A binder at this site on the bacterial toxin CcdB faces mixed chemistry: leucine, valine and proline side chains lie close to acidic ones. Covering nonpolar surface is favorable, but burying a carboxylate without a polar partner is costly.

Target sequence: MAQFDIYKTDLELAPLLLEVQSNLLSGLDTKVVIPLIENKKSTPEQLARLHPIVNIEGTEYIIRTAELGAVPKSLLTNKVSNIEDQYRQKIIDALDFLILGF

The binder is a nanobody, and its starting sequence is: QVQLQESGGGLVQSGGSLRLSCAASRNISSLNIVGWYRQAPGNQRELVASILGSWFKTYVDSVKGRFTISRDIAENTVYLQMNSLNPEDTAVYYCKGSRYTDTSVNRYWGKGTQVTVSS

Predicted complex (target, then binder):
């Protein structure tokens, strides 16, 4: 329900979803999310600033910032964690880079 | 309720291509996640590819670069383009759609279509 919450869906291979929608806009029926995919160390991430790597409960994930999209808020019911305390600035920097170029 | 129907299966030589279709009886955009699964004889049904909304696509490693999932809202259909097929891809392929509401997740399965890849 809050910005920087991590959700999972009922599909085993579906990505985790990072909510990046501002809390000031929590009344909208949709939420902007970023998919997180597990980091496979055999394939290095080429856009580390845009797609930062985060650790969630011992597993590394790539935040695929350029693949953000809106989902119905009903999809966001199975909260796994919130990563604001450790990763807020990395995520904001990635979004600034995507949207503003700096 | 949503009914899903697969088509496009058949017999193809190794290295060939097939396009599977999963047609929905109702507006397919109401399905938040659509996936393709396959089941070979003696094996468990396994997820092969999925699409979240109309943009985020996920594949198992064994099909990456060979298979492409896509969604066509106007035709109420989800596709699986299968290229560079090999005999290990032989299976019955199923589509599954999930619709999330405020209170539930409704899941719909197709009846399956056979894909057979000869050497």
């Amino acid at each position: 329900m809050a910005q920087f919450d991590i959700y999972k869906t009922d599909l085993e291979l579906a990505p985790l979803l990072l909510e990046v929608q501002s809390n000031l806009l929590s009344g909208l029926d949709t939420k902007v999310v970023i998919p997180l995919i597990e980091n496979k160390k055999s394939t290095p991430e080429q856009l580390a600033r845009l797609h930062p790597i985060v650790n969630i409960e011992g597993t590394e994930y790539i935040i695929r910032t350029a693949e953000l999209g809106a989902v119905p808020k009903s999809l966001l019911t199975n909260k796994v964690s919130n990563i604001e305390d450790q990763y807020r600035q990395k995520i904001i920097d990635a979004l600034d880079f995507l949207i503003l170029g700096f | 309720q949503v009914q899903l129907q697969e088509s496009g299966g058949g017999l193809v030589q190794s290295g060939g291509s097939l396009r599977l279709s999963c047609a929905a009886s109702r507006n397919i955009s109401s399905l938040n996640i659509v996936g393709w699964y396959r089941q070979a004889p003696g094996n468990q049904r396994e997820l092969v590819a999925s699409i979240l909304g109309s943009w985020f696509k996920t594949y198992v490693d064994s099909v990456k670069g060979r298979f492409t999932i896509s969604r066509d809202i106007a035709e109420n259909t989800v596709y699986l383009q299968m290229n560079s097929l090999n005999p290990e891809d032989t299976a019955v392929y199923y589509c599954k759609g999930s619709r999330y509401t405020d209170t539930s997740v409704n899941r719909y399965w197709g009846k399956g279509t056979q894909v057979t890849v000869s050497s």

Numbering runs sequentially along each chain, without an antibody scheme. Every structure and outcome here comes from computer prediction, not from experiment. Each design is built on the incumbent, the best sequence so far, and compared with it. The first incumbent is the starting nanobody, which has no reliably predicted position on the target.

## Design 1: positions 52 and 58

Editing L to W at position 52 and T to M at position 58, both in CDR2, is expected to give a weaker binder. Both side chains grow, but with neither sequence reliably docked, no contact explains the loss.

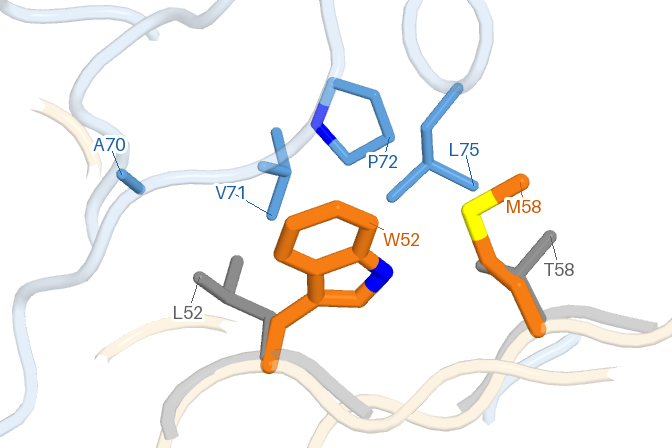
L to W at 52 and T to M at 58 near target A70, V71, P72 and L75, with the old binder overlaid on the new pose (old side chains gray, new orange, target blue). In every panel, a dashed line is a polar contact in that particular model; the text goes by what most predictions agree on, which may be fewer bonds.

## Design 2: positions 56 and 107

With F to S at position 56 in CDR2 and R to F at position 107 in CDR3, a weaker binder is expected. One loop loses a ring and the other trades a charge for one, while the docking stays uncertain.

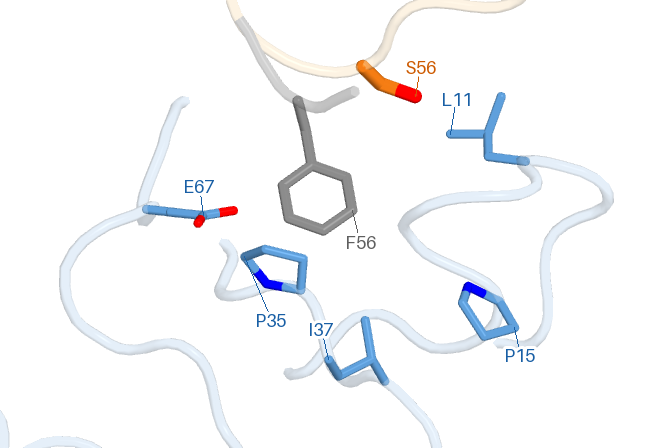
F to S at 56, with target L11, P35 and E67.

## Design 3: position 55

The single edit W to I at position 55 is expected to weaken binding. The broad indole may serve CDR2 better than a small branched chain, though no dependable pose shows how.

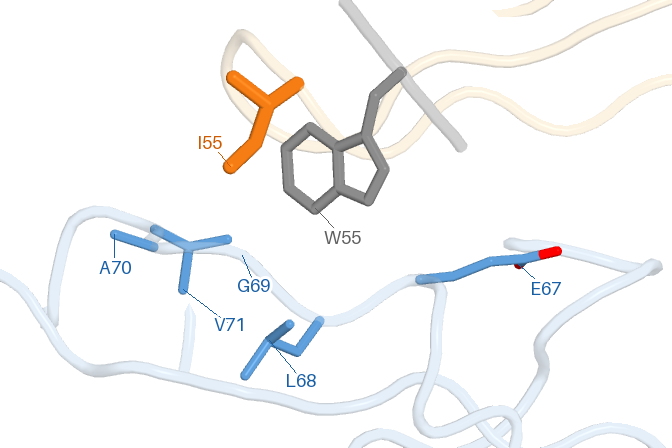
W to I at 55, with target E67 through V71.

## Design 4: positions 98 and 107

S to G at position 98 and R to E at position 107 make what is expected to be a weaker binder. CDR3 loses a hydroxyl and has a charge reversed, but its contacts remain unresolved.

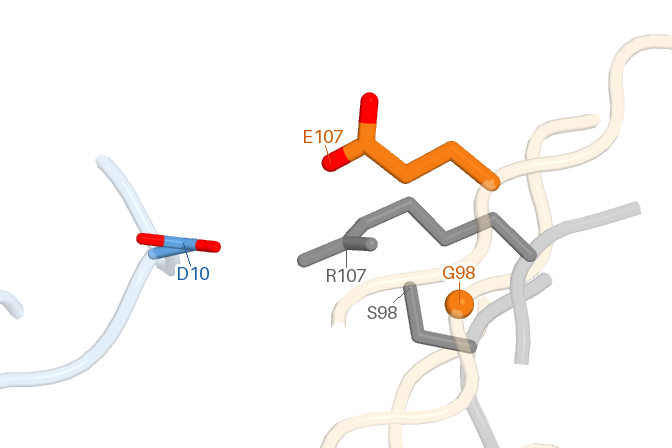
S to G at 98 and R to E at 107, with target D10.

## Design 5: positions 52, 56 and 58

This design combines L to Y at position 52, F to S at position 56 and T to S at position 58, and is expected to bind more weakly. The more polar CDR2 still finds no trustworthy placement.

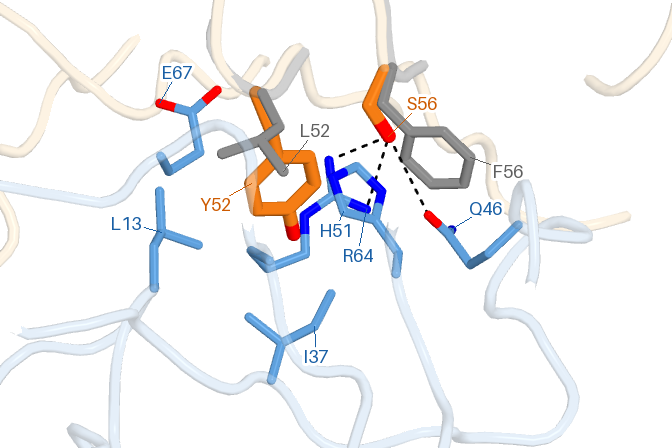
L to Y at 52 and F to S at 56 near target L13, I37 and E67, with the old binder overlaid on the new pose.

## Design 6: positions 52 and 101

Weaker binding is expected from L to K at position 52 with T to S at position 101. CDR2 gains a charge and CDR3 loses a methyl group, with no credible interface to tell which matters.

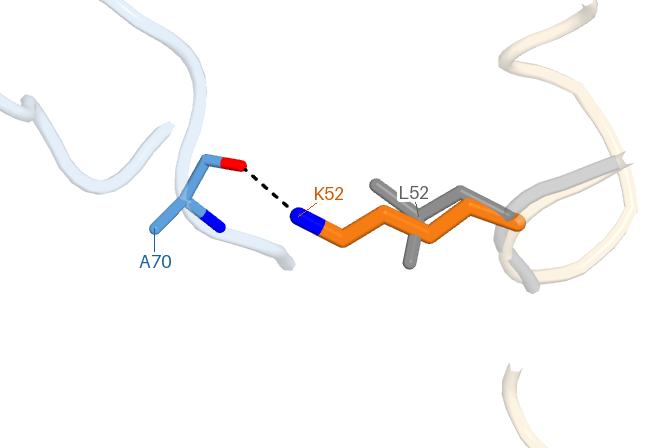
L to K at 52 near target A70, with the old binder overlaid on the new pose.

## Design 7: positions 52 and 56

L to N at position 52 and F to D at position 56 are expected to yield a weaker binder. Two hydrophobic groups become polar, and the binding mode remains undefined. The starting sequence is still the incumbent.

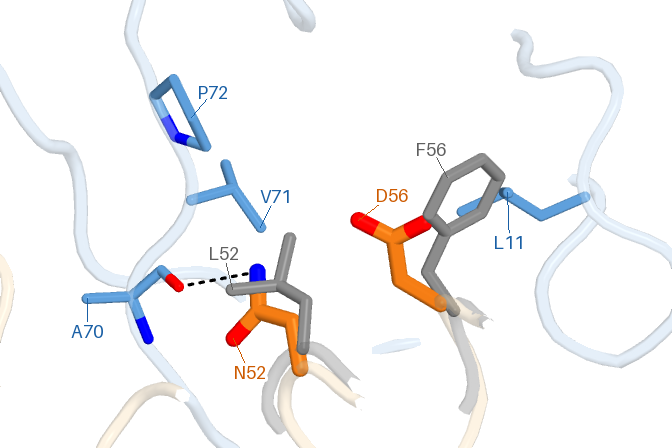
L to N at 52 and F to D at 56 near target L11, V71 and P72, with the old binder overlaid on the new pose.

## Design 8: positions 30 and 32

Editing S to I at position 30 and N to D at position 32, both in CDR1, is expected to give a stronger binder. The nanobody now docks convincingly, with its D32 against target L75 and its I30 making no consistent contact. The edits may help shape the loop, but their shares cannot be separated. Both are carried forward.

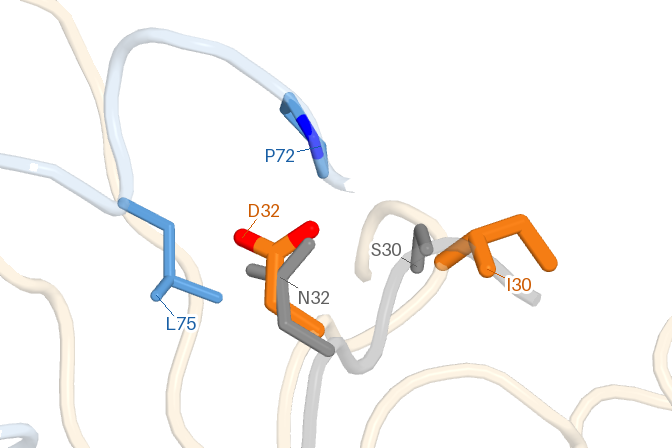
S to I at 30 and N to D at 32, with target P72 and L75.

## Design 9: positions 52 and 100

With L to H at position 52 and Y to F at position 100, a much weaker binder is expected. In the incumbent, L52 rests on target L17. Binder Y100 lies against target D10 and L75, hydrogen-bonds to D10's side chain and backbone, and reaches S74 through its own backbone. The edits remove a hydroxyl and make a nonpolar contact residue polar, and the docking becomes unreliable.

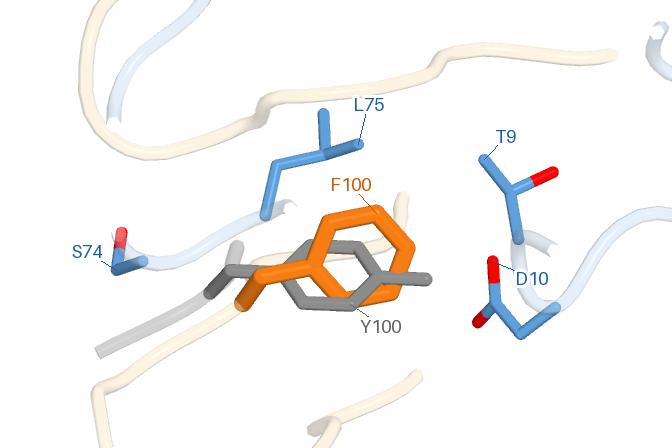
Y to F at 100 with target T9, D10, S74 and L75, the variant overlaid on the earlier pose.

## Design 10: position 100

On its own, Y to L at position 100 is expected to make a much weaker binder. Leucine cannot reproduce the tyrosine's side-chain hydrogen bonds to target D10, and the pose dissolves. This incumbent seems to lean on that polar anchor.

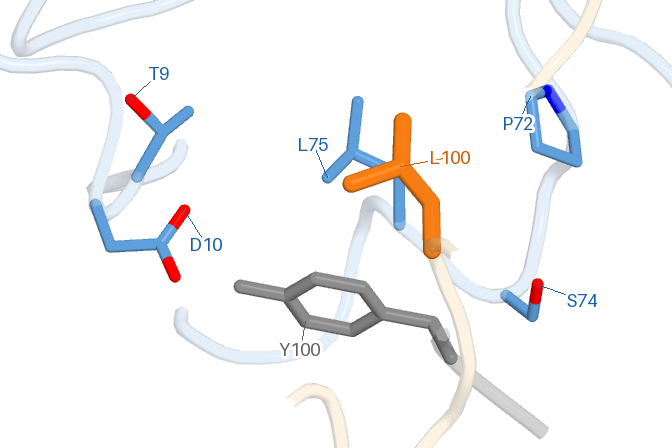
Y to L at 100, with target T9, D10, S74 and L75.

## Design 11: positions 58 and 100

Pairing T to I at position 58 with Y to L at position 100 is expected to weaken binding. Binder T58 sits against target L13 in the incumbent, but a more hydrophobic residue there does not restore a dependable pose. The drop is smaller than with the leucine alone, for no visible reason.

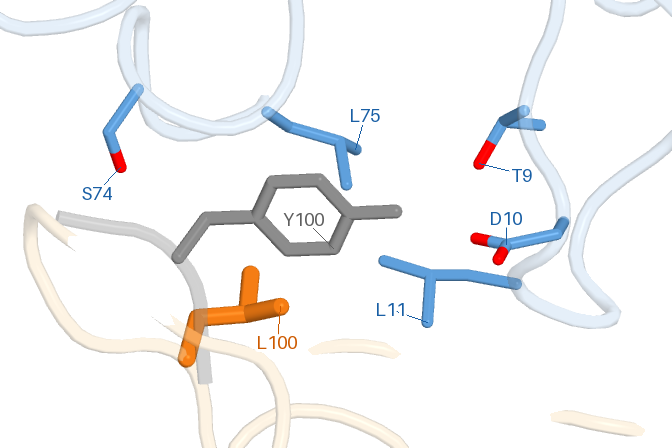
Y to L at 100, with target D10, L11, S74 and L75.

## Design 12: positions 31 and 53

L to I at position 31 and G to L at position 53 produce what is expected to be a much stronger binder. Where glycine made no lasting contact, binder L53 covers target V71 and P72, a natural hydrophobic match. Binder L52 also gains target L75, and binder S98 meets D10. Position 31 stays off the target, yet may contribute indirectly. This becomes the incumbent.

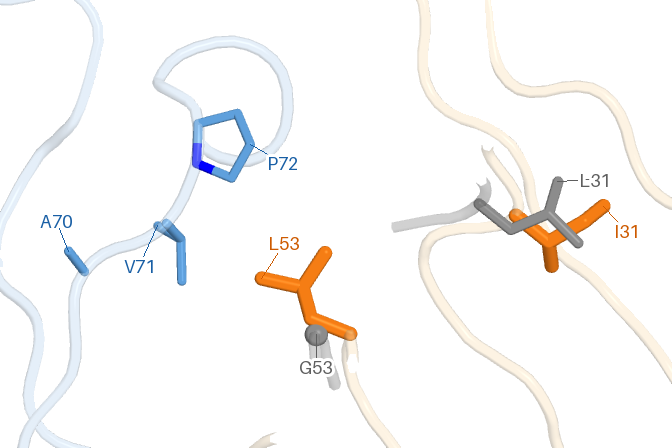
L to I at 31 and G to L at 53, with target A70, V71 and P72.

## Design 13: position 100

Y to G at position 100 is expected to leave binding about unchanged. Position 100 loses its hydrogen bond to the target's D10 backbone and its contact with L75. Meanwhile, binder L53 replaces L52 against L75, and binder T101 hydrogen-bonds to target T77. These shifts may compensate, or the improved interface may depend less on tyrosine. The incumbent keeps Y100.

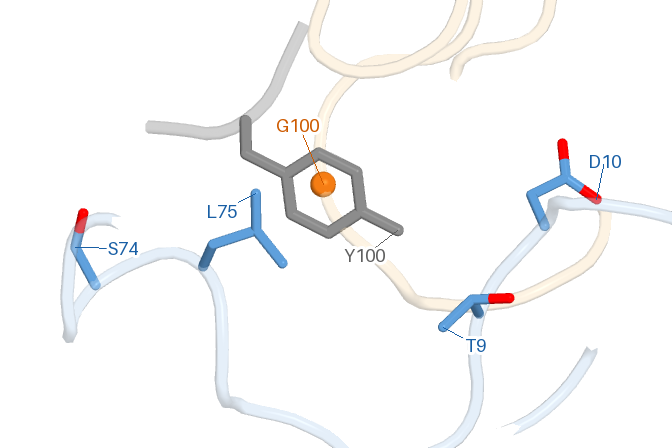
Y to G at 100, with target T9, D10, S74 and L75.

## Design 14: position 99

A stronger binder is expected from R to E at position 99 in CDR3. Neither residue engages the target steadily. The backbone of neighboring Y100 regains its hydrogen bond to target S74, while binder L52 leaves L75. The charge reversal may act through loop conformation, and it is kept.

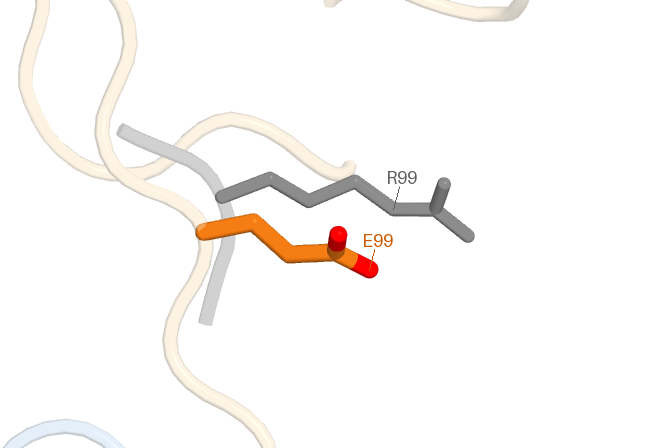
R to E at 99, with no target residue close enough to draw.

## Design 15: positions 29 and 31

With S to R at position 29 and I to L at position 31, the design is expected to be a much weaker binder. Neither position holds a target contact before or after. Elsewhere, binder Y37 leaves target E12, and binder Y100 loses T9 and its hydrogen bond to S74, now merely resting against that serine. A change in CDR1's shape may spread across the interface. Both edits are dropped.

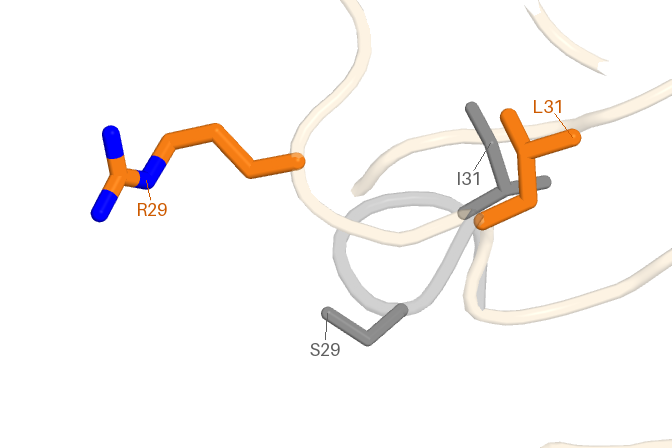
S to R at 29 and I to L at 31, the old binder overlaid on the new pose, with no target residue close enough to draw.

## Design 16: positions 58 and 98

T to P at position 58 and S to G at position 98 are expected to give a much weaker binder. Proline touches target L11 and L13 but loses threonine's hydrogen bond to the E12 backbone. Glycine gives up serine's hydrogen bond and packing with target D10, and binder K96 loses its salt bridge there. Binder I33 and L52 gain L75, and Y100 adds a hydrogen bond to D10, apparently without offsetting the losses. The incumbent stands.

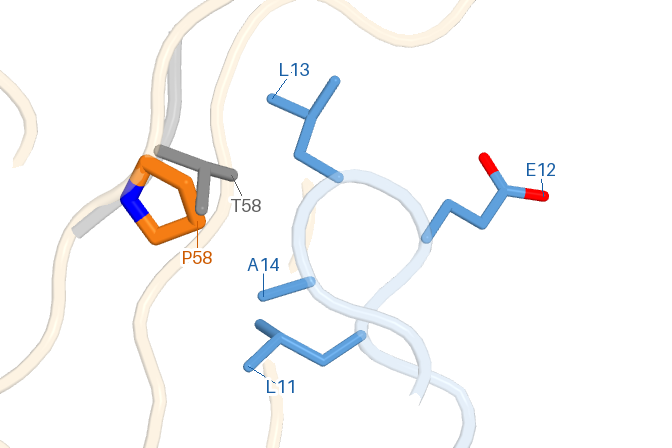
T to P at 58, with target L11 through A14.

## Design 17: positions 29, 54 and 104

Together, S to R at position 29, S to D at position 54 and S to E at position 104 are expected to make a stronger binder. None contacts the target consistently, and binder K96 loses its salt bridge to D10, so contacts do not explain the gain. All three are kept. R29 is tolerated here, which casts suspicion on the leucine at 31 in design 15.

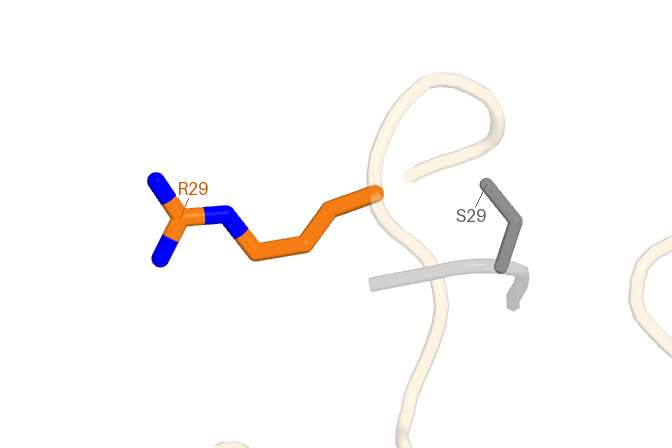
S to R at 29, the old binder overlaid on the new pose, with no target residue close enough to draw.

## What the target wants

Design 17 is the best overall, with a confidently modelled interface, and is expected to be a much stronger binder than the start.

Final sequence: QVQLQESGGGLVQSGGSLRLSCAASRNIRIIDIVGWYRQAPGNQRELVASILLDWFKTYVDSVKGRFTISRDIAENTVYLQMNSLNPEDTAVYYCKGSEYTDTEVNRYWGKGTQVTVSS

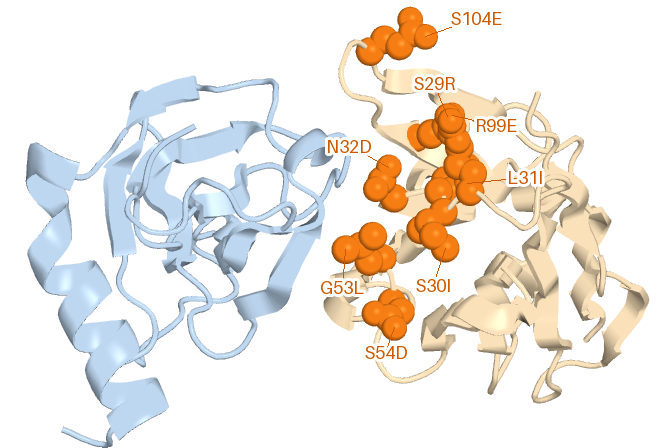
The final complex, target pale blue and binder pale orange, with side chains that differ from the start as orange spheres.

The predictions favor polar partners for the target's acidic loop. Target D10 takes a hydrogen bond from binder S98 and a salt bridge from R107, while framework Y37 hydrogen-bonds to E12. Binder Y100 hydrogen-bonds to the D10 backbone and to S74, and lies against T9 and L75.

Around these they favor hydrophobic cover. Binder L53 sits on target V71 and P72, W55 on L68 and G69, and F56 on L11, A14, P35 and E67. Binder I33 and L52 also meet L11, L47 and T58 meet L13, and D32 borders L75. Away from the target, the predictions favor E99 and, less certainly, I31.

They argue against leucine at position 100, though glycine is tolerated in a later background, and against removing the hydroxyls at 58 and 98 together. Every replacement of L52 fares worse, but always alongside other edits and without a reliable pose, so that warning is tentative.